# Reviewing nanobody swaps against an ArnR1-like winged helix protein

The binder covered a pair of strands, the loop joining them and parts of the neighbouring helices, a surface mixing nonpolar and charged side chains. The target was an ArnR1-like winged helix-turn-helix domain-containing protein from a Candidatus Bathyarchaeota archaeon. All structures and binding effects described here came from computation, not measurement.

Target sequence: MQVAVELLVSDILHVAKDGAKKTQIMYQANLSYKLLSKYLMEIVEACLIRFDHEERLYVITSKGRQFLEHYREYSRRHRHMEKQLNDIRDKRRILEELCSNE

Starting nanobody: QVQLVETGGGLVQPGGSLKLSCAASGSTFNILSFGWYRQAPGKQRELVATMLGSVPEISEDSVKGRFTISRDNAKNTVYLQMNSLKPEDTAVYYCNAVTFDEDDPAYWGQGTQVTVSS

Predicted starting complex, target first:
């Protein structure tokens, strides 16, 4: 599962924390019907979300809550490392400019 | 429109097994989730198991490990395998279906009687 897909999954699970209809997930997670339909059943099959048959709601599972917790930590660490990498790239650019004949 | 017909009920001794069938007909492509319910005499109807697409779930704790739900997509039929049956499993078992249209009512079968008695 790619990082972009994990963000989408995270958004879906967040809306479903207290139970949500498919249309509520579409609206609140800003997802198209096609995109949500593609990933919703995969998320259910992965046991990150369940369907409450009586209430007709999608509800986050314990495994889904663990996913959100780990994704939040991963995302924070990844963002920090990207900032550090960009700072290094900026310093390298300066060195390259200083070595330029112009 | 969706029609549901349950079969497979009957009289069985404690410890025995039964397999219930719920055959769906009509607009079966619209079905999102199947449910098996049961209602014992003098009690409220209770959800036992569900099948969301191909994802099963046992909803009633007292039957976990004894009941399983499965599906035959080619026949549009959902099954409830009931093992290690106990007198408290005696009930009318109903199949129902909810559709992809959130405004549609649930569709119900007529029910099938399961009696667990010596």

Residues are numbered sequentially along each chain, without an antibody numbering scheme. Every swap was in the binder. Each candidate was built from and compared with the reference, the best design up to that point, beginning with the starting nanobody.

## S33->N

Binder S33, in CDR1, lay against target F51 and hydrogen-bonded to target H53. Replacing it with asparagine was predicted to be severely damaging, and no reliable bound arrangement emerged. Asparagine can also hydrogen-bond, but its larger amide may not have fitted beside the target's rings.

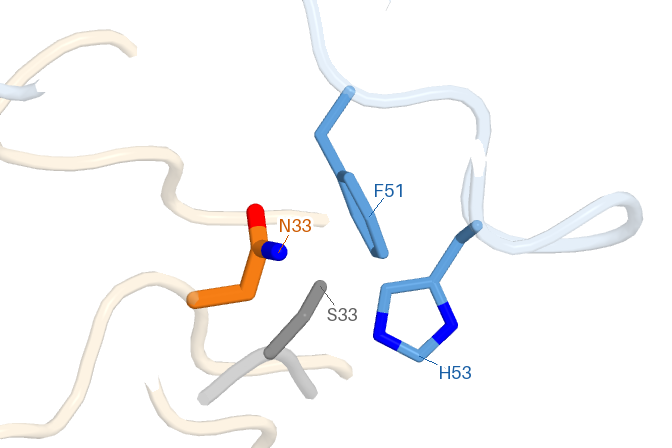
S33->N beside target F51 and H53, with the old side chain gray, the new one orange and target residues blue. Throughout, dashed lines are the polar contacts of just the one model drawn; the text goes by what most predictions agree on, which may be fewer bonds.

## V98->A

In CDR3, binder V98 nestled among target F51, H53 and R56. The swap to alanine was expected to hurt badly. The binder could not be placed with confidence, perhaps because losing valine's methyl branches left a gap in the middle of the interface.

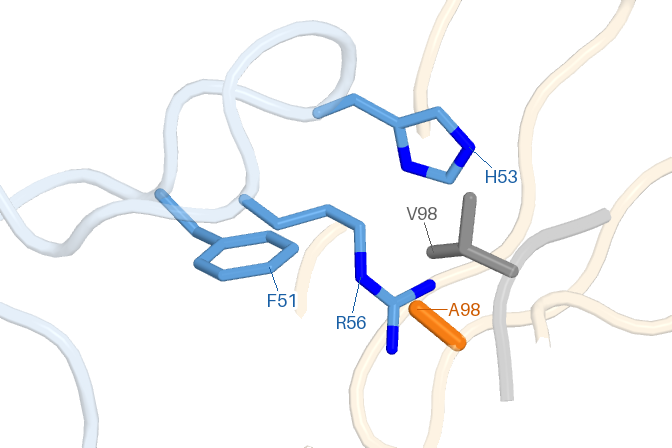
V98->A with target F51, H53 and R56.

## A106->I

Binder A106, also in CDR3, only grazed target R56. Isoleucine here was predicted to be neutral, so the reference stood.

I106 rested against R56. Elsewhere, binder L32 reached target Y58, binder L52 reached target R50, and binder S54 made a backbone hydrogen bond to target E45. However, the salt bridge from binder E57 to R50 disappeared, and the gains and loss may have cancelled.

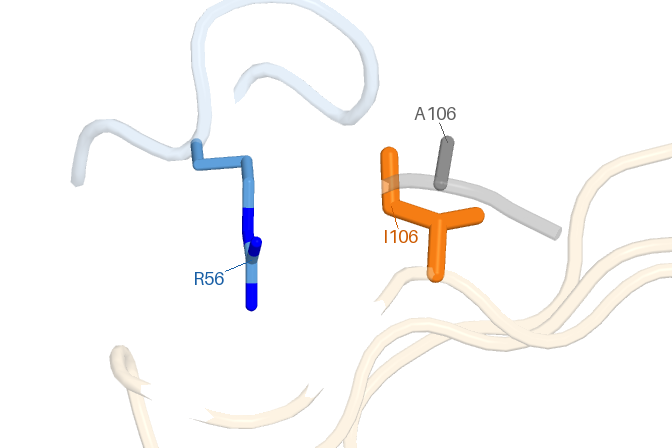
A106->I next to target R56.

## S33->A/L52->P

This candidate changed binder S33, the hydrogen-bond partner of target H53, and CDR2 residue L52, which leaned on target V44 and F51. The pair was predicted to destabilize the complex greatly, leaving no dependable model of it. Alanine lacks serine's hydroxyl, while proline restricts the backbone and offers less nonpolar surface than leucine. Either could have been responsible.

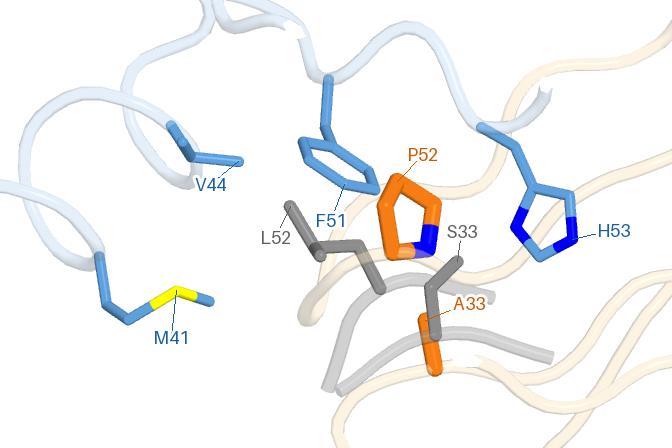
S33->A/L52->P with target M41, V44, F51 and H53.

## L52->Y/D104->E

Binder L52 covered target V44 and F51, while D104 in CDR3 made a backbone hydrogen bond to target R56. With tyrosine and glutamate in their places, the candidate was plainly superior by the score and became the reference.

Y52 kept leucine's contacts, extended to target M41 and Y58, and hydrogen-bonded to Y58. E104 retained the backbone bond. A ring tipped with a hydroxyl plausibly suited this nonpolar patch with its polar rim, but neither swap was tried alone, so the gain belonged to the pair.

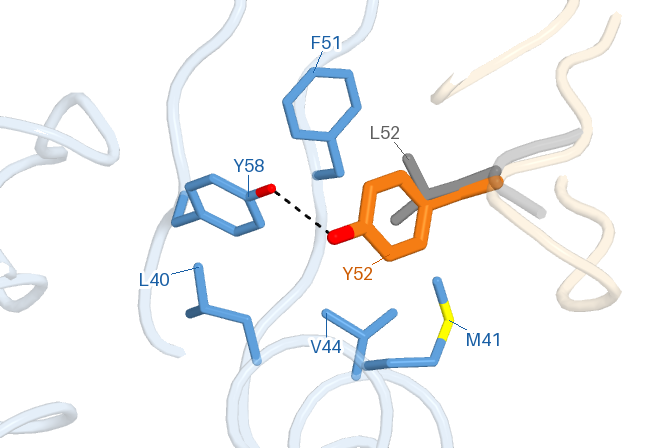
L52->Y among target L40, M41, V44, F51 and Y58.

## L32->Y/F34->Y

Within CDR1, binder L32 sat on target F51, and F34 made only marginal contact with target H53. Tyrosines at both positions were predicted to be strongly deleterious, and the binding geometry became uncertain. Y32 may have crowded F51, or the extra hydroxyl at 34 may have disturbed the nanobody's own packing.

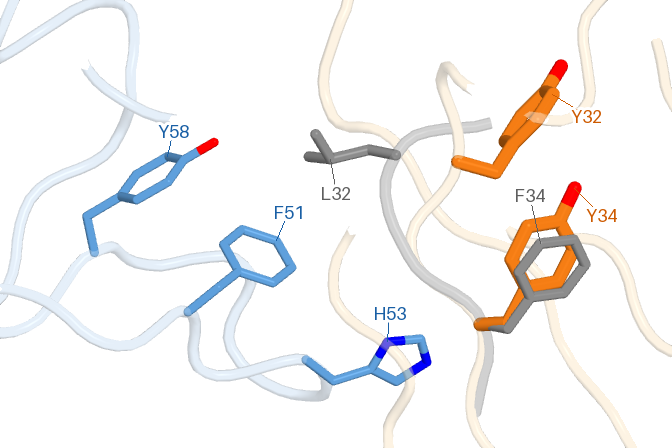
L32->Y/F34->Y near target F51, H53 and Y58.

## L32->Y/Y52->K

Binder L32 and Y52 both touched target F51, with Y52 also spanning target M41, V44 and Y58. Changing them to tyrosine and lysine was expected to hurt considerably. No trustworthy complex was obtained. Lysine would bring a charge onto a largely nonpolar patch, though the bulkier residue at 32 was also a possible cause.

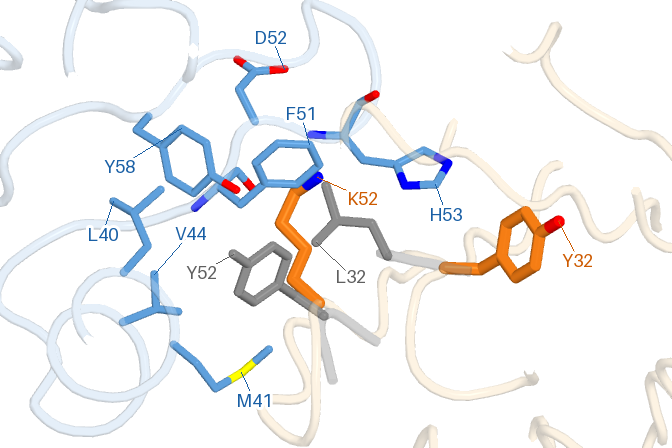
L32->Y/Y52->K with target residues including M41, V44, F51 and Y58.

## E104->Y

Binder E104 engaged target R56 through a backbone hydrogen bond. The tyrosine variant was far inferior by the score and had no well-defined placement.

A backbone bond need not depend on the side chain, so that contact did not explain the result. Negative charge may have been useful near target R56 and K22, or the ring may have reshaped CDR3.

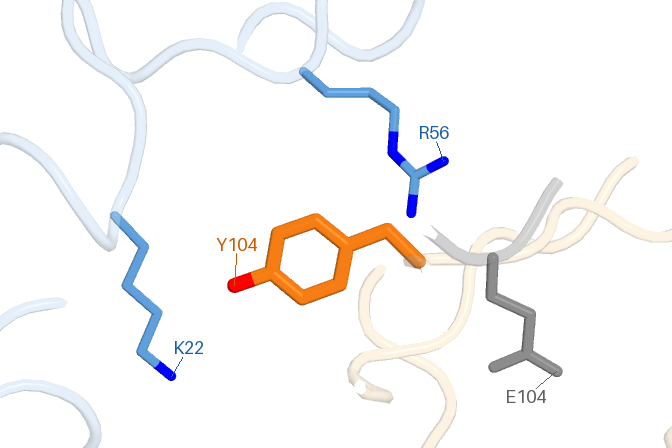
E104->Y beside target K22 and R56.

## L32->Y/E104->D

Here binder L32, resting on target F51, became tyrosine, and E104, the backbone partner of target R56, reverted to aspartate. The combination was predicted to be highly damaging, with no convincing bound structure.

Aspartate at 104 had been compatible with the starting complex, whereas every candidate carrying Y32 fared poorly. That cast suspicion on the tyrosine, although it was never tested alone.

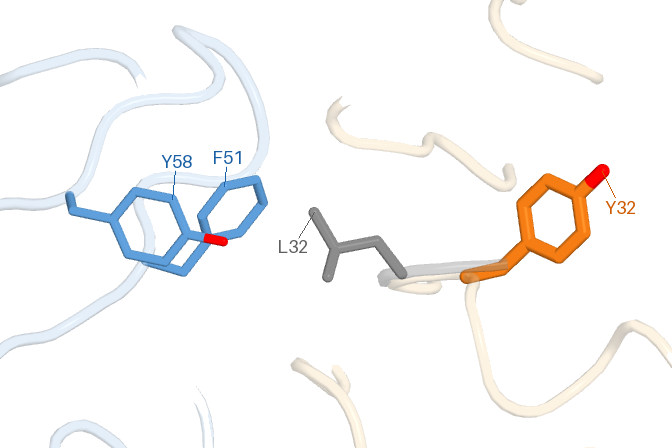
L32->Y with target F51 and Y58.

## E102->D

Binder E102, in CDR3, lay along target K21 and hydrogen-bonded to the backbone of target K22 and T23, as well as to the T23 side chain. Shortening it to aspartate was predicted to be tolerated, without a clear gain, and the reference kept glutamate.

D102 lost those contacts and made a backbone hydrogen bond to target R56. That bond and the retained charge may have compensated, suggesting that glutamate's particular network was replaceable.

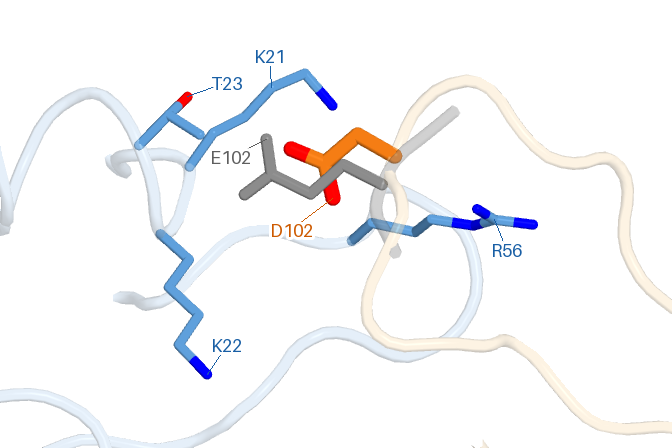
E102->D near target K21, K22, T23 and R56.

## T99->Y/F100->L

In CDR3, binder T99 had no consistent contact with the target, and F100 merely brushed target K22 and Y33. Substituting tyrosine and leucine was predicted to destabilize the complex markedly, and no firm docking position remained. Such sparse contacts did not account for the loss. A change in loop shape was possible, but could not be assigned to either swap.

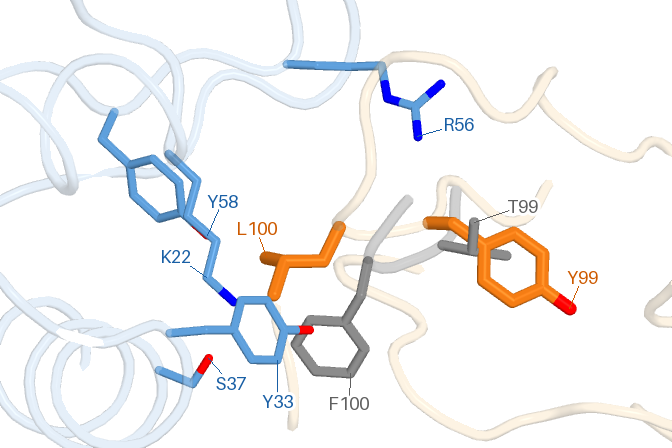
T99->Y/F100->L with target K22, Y33, S37, R56 and Y58.

## E102->P/E104->D

Binder E102 reached target K21, K22 and T23, and E104 made its backbone bond to target R56. The proline and aspartate pair was predicted to be very deleterious, leaving the binder's position unresolved. Because D104 had been accommodated before, proline was the likelier cause. Unlike aspartate at 102, it removed both the charge and the backbone NH while stiffening the loop.

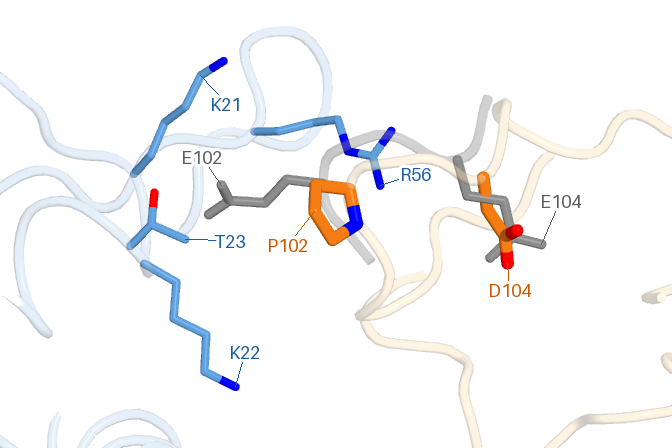
E102->P/E104->D beside target K21, K22, T23 and R56.

## L32->S/S33->R

Binder L32 and S33 both met target F51, and S33 hydrogen-bonded to target H53. Serine and arginine in these positions were expected to hurt greatly. The models gave no credible complex. S32 would give up nonpolar cover and R33 would put a long, charged side chain where a small one had fitted, so both were plausible liabilities.

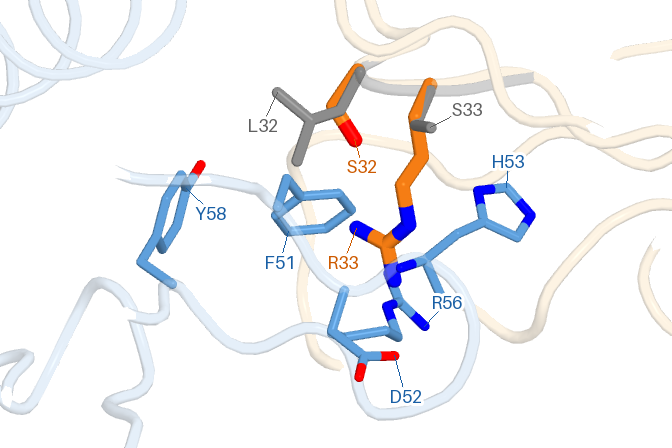
L32->S/S33->R with target residues including F51, H53 and R56.

## Y52->I/E104->D

Binder Y52 spread across target M41, V44, F51 and Y58, while E104 held the backbone bond to target R56. Exchanging them for isoleucine and aspartate was predicted to be roughly neutral, and neither swap was carried forward.

I52 touched only F51, D104 kept the backbone bond, and binder V55 lost contact with V44. Meanwhile, binder S54 gained backbone and side-chain hydrogen bonds to target E45, and binder F100 settled against M41. These adjustments may have offset the smaller footprint at 52, where an aromatic ring appeared not to be essential.

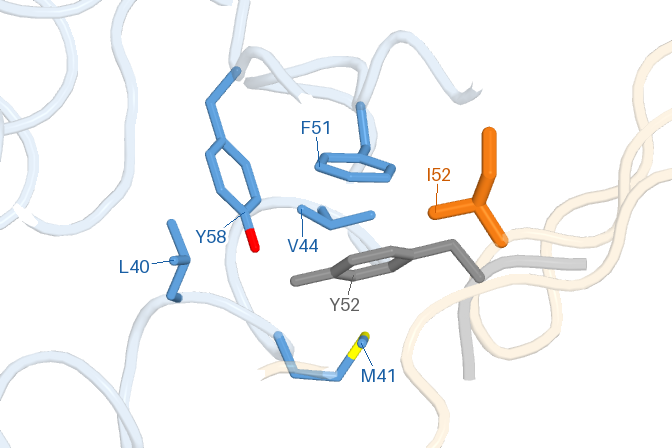
Y52->I among target L40, M41, V44, F51 and Y58.

## F100->D

Binder F100 lay at the edge of contact with target K22 and Y33. Aspartate here was predicted to be clearly beneficial, and this candidate became the reference.

D100 formed a salt bridge with K22 and a hydrogen bond with Y33. A lysine amine and a tyrosine hydroxyl are natural partners for a carboxylate, which probably made better use of this spot than the phenyl ring had.

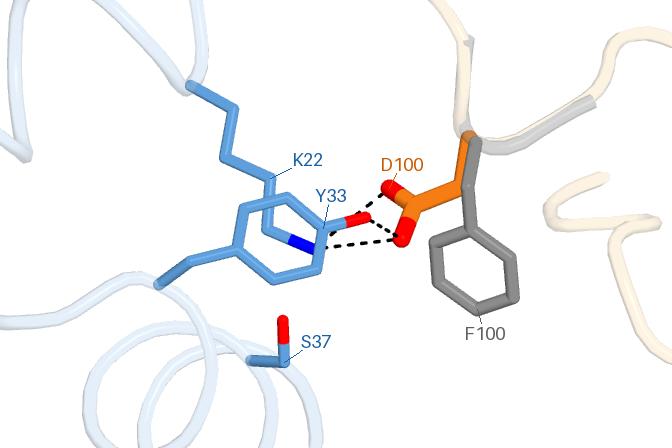
F100->D with target K22, Y33 and S37.

## G35->Y

Binder G35, at the end of CDR1, scarcely reached target H53. Introducing tyrosine was predicted to be profoundly damaging, and no binding mode could be trusted. Binder Y37, L47, T50 and N96 already surrounded H53, so glycine's lack of a side chain may have provided the room that the histidine needed.

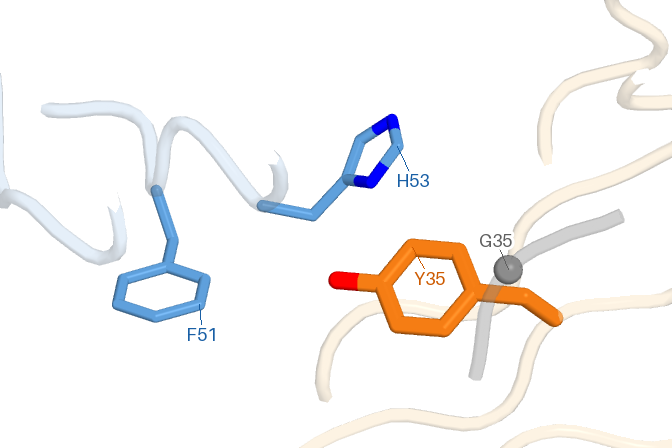
G35->Y next to target F51 and H53.

## S33->A/E102->D

Binder S33 contacted target F51 and hydrogen-bonded to target H53, while E102 engaged target K21, K22 and T23. With alanine and aspartate substituted, the candidate was much inferior by the score and lacked a reliable bound structure.

E102->D alone had been predicted to be neutral, which pointed toward loss of the serine hydroxyl. That comparison preceded D100, however, so an unfavorable interplay between the nearby aspartates remained possible.

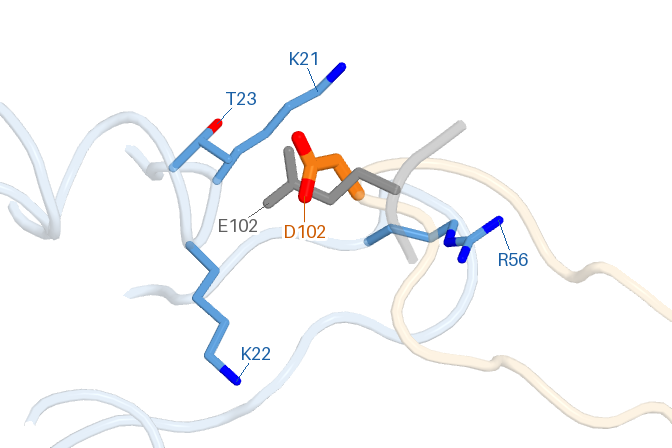
E102->D with target K21, K22, T23 and R56.

## The resulting design and the target's preferences

The best design carried L52->Y/F100->D/D104->E. It was far superior to the start by the score, although confidence in its predicted interface was only moderate.

Final nanobody: QVQLVETGGGLVQPGGSLKLSCAASGSTFNILSFGWYRQAPGKQRELVATMYGSVPEISEDSVKGRFTISRDNAKNTVYLQMNSLKPEDTAVYYCNAVTDDEDEPAYWGQGTQVTVSS

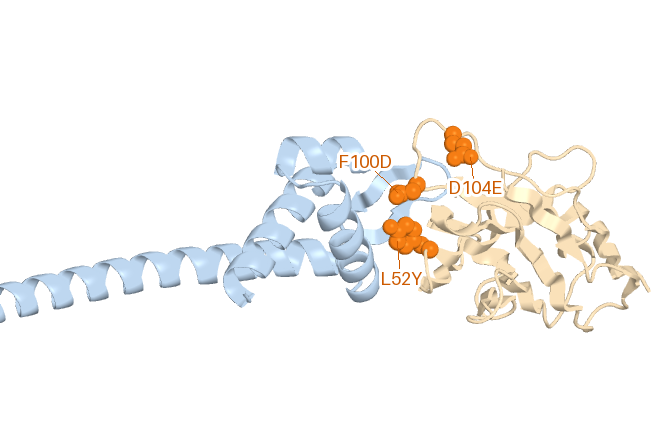
The final complex, with the target pale blue, the binder pale orange and side chains that differ from the start as orange spheres.

The predictions favored a close fit around target F51 and H53. That meant keeping binder S33 small and able to hydrogen-bond, V98 branched and nonpolar, and G35 free of bulk. Leucine remained the safest choice at binder 32, although its replacements were only tried in pairs. Binder Y37, L47, T50 and N96 around H53, V55 against target V44 and E45, and the salt bridge from binder E57 to target R50 completed the modelled interface but were never varied.

Over target M41, V44, F51 and Y58, the predictions favored a sizeable hydrophobic or aromatic residue at binder 52, with tyrosine reaching furthest. Toward target K21, K22, T23, Y33 and R56, they favored an acidic CDR3: aspartate at 100, the clearest gain from a single swap, and glutamate or aspartate at 102 and 104.

The swaps to avoid, by these predictions, were S33->N, V98->A, G35->Y and E104->Y. Other replacements at binder 32 or 33, proline at 52 or 102, lysine at 52, and tyrosine at 34 or 99 also warranted caution, though the evidence against them came only from combined swaps.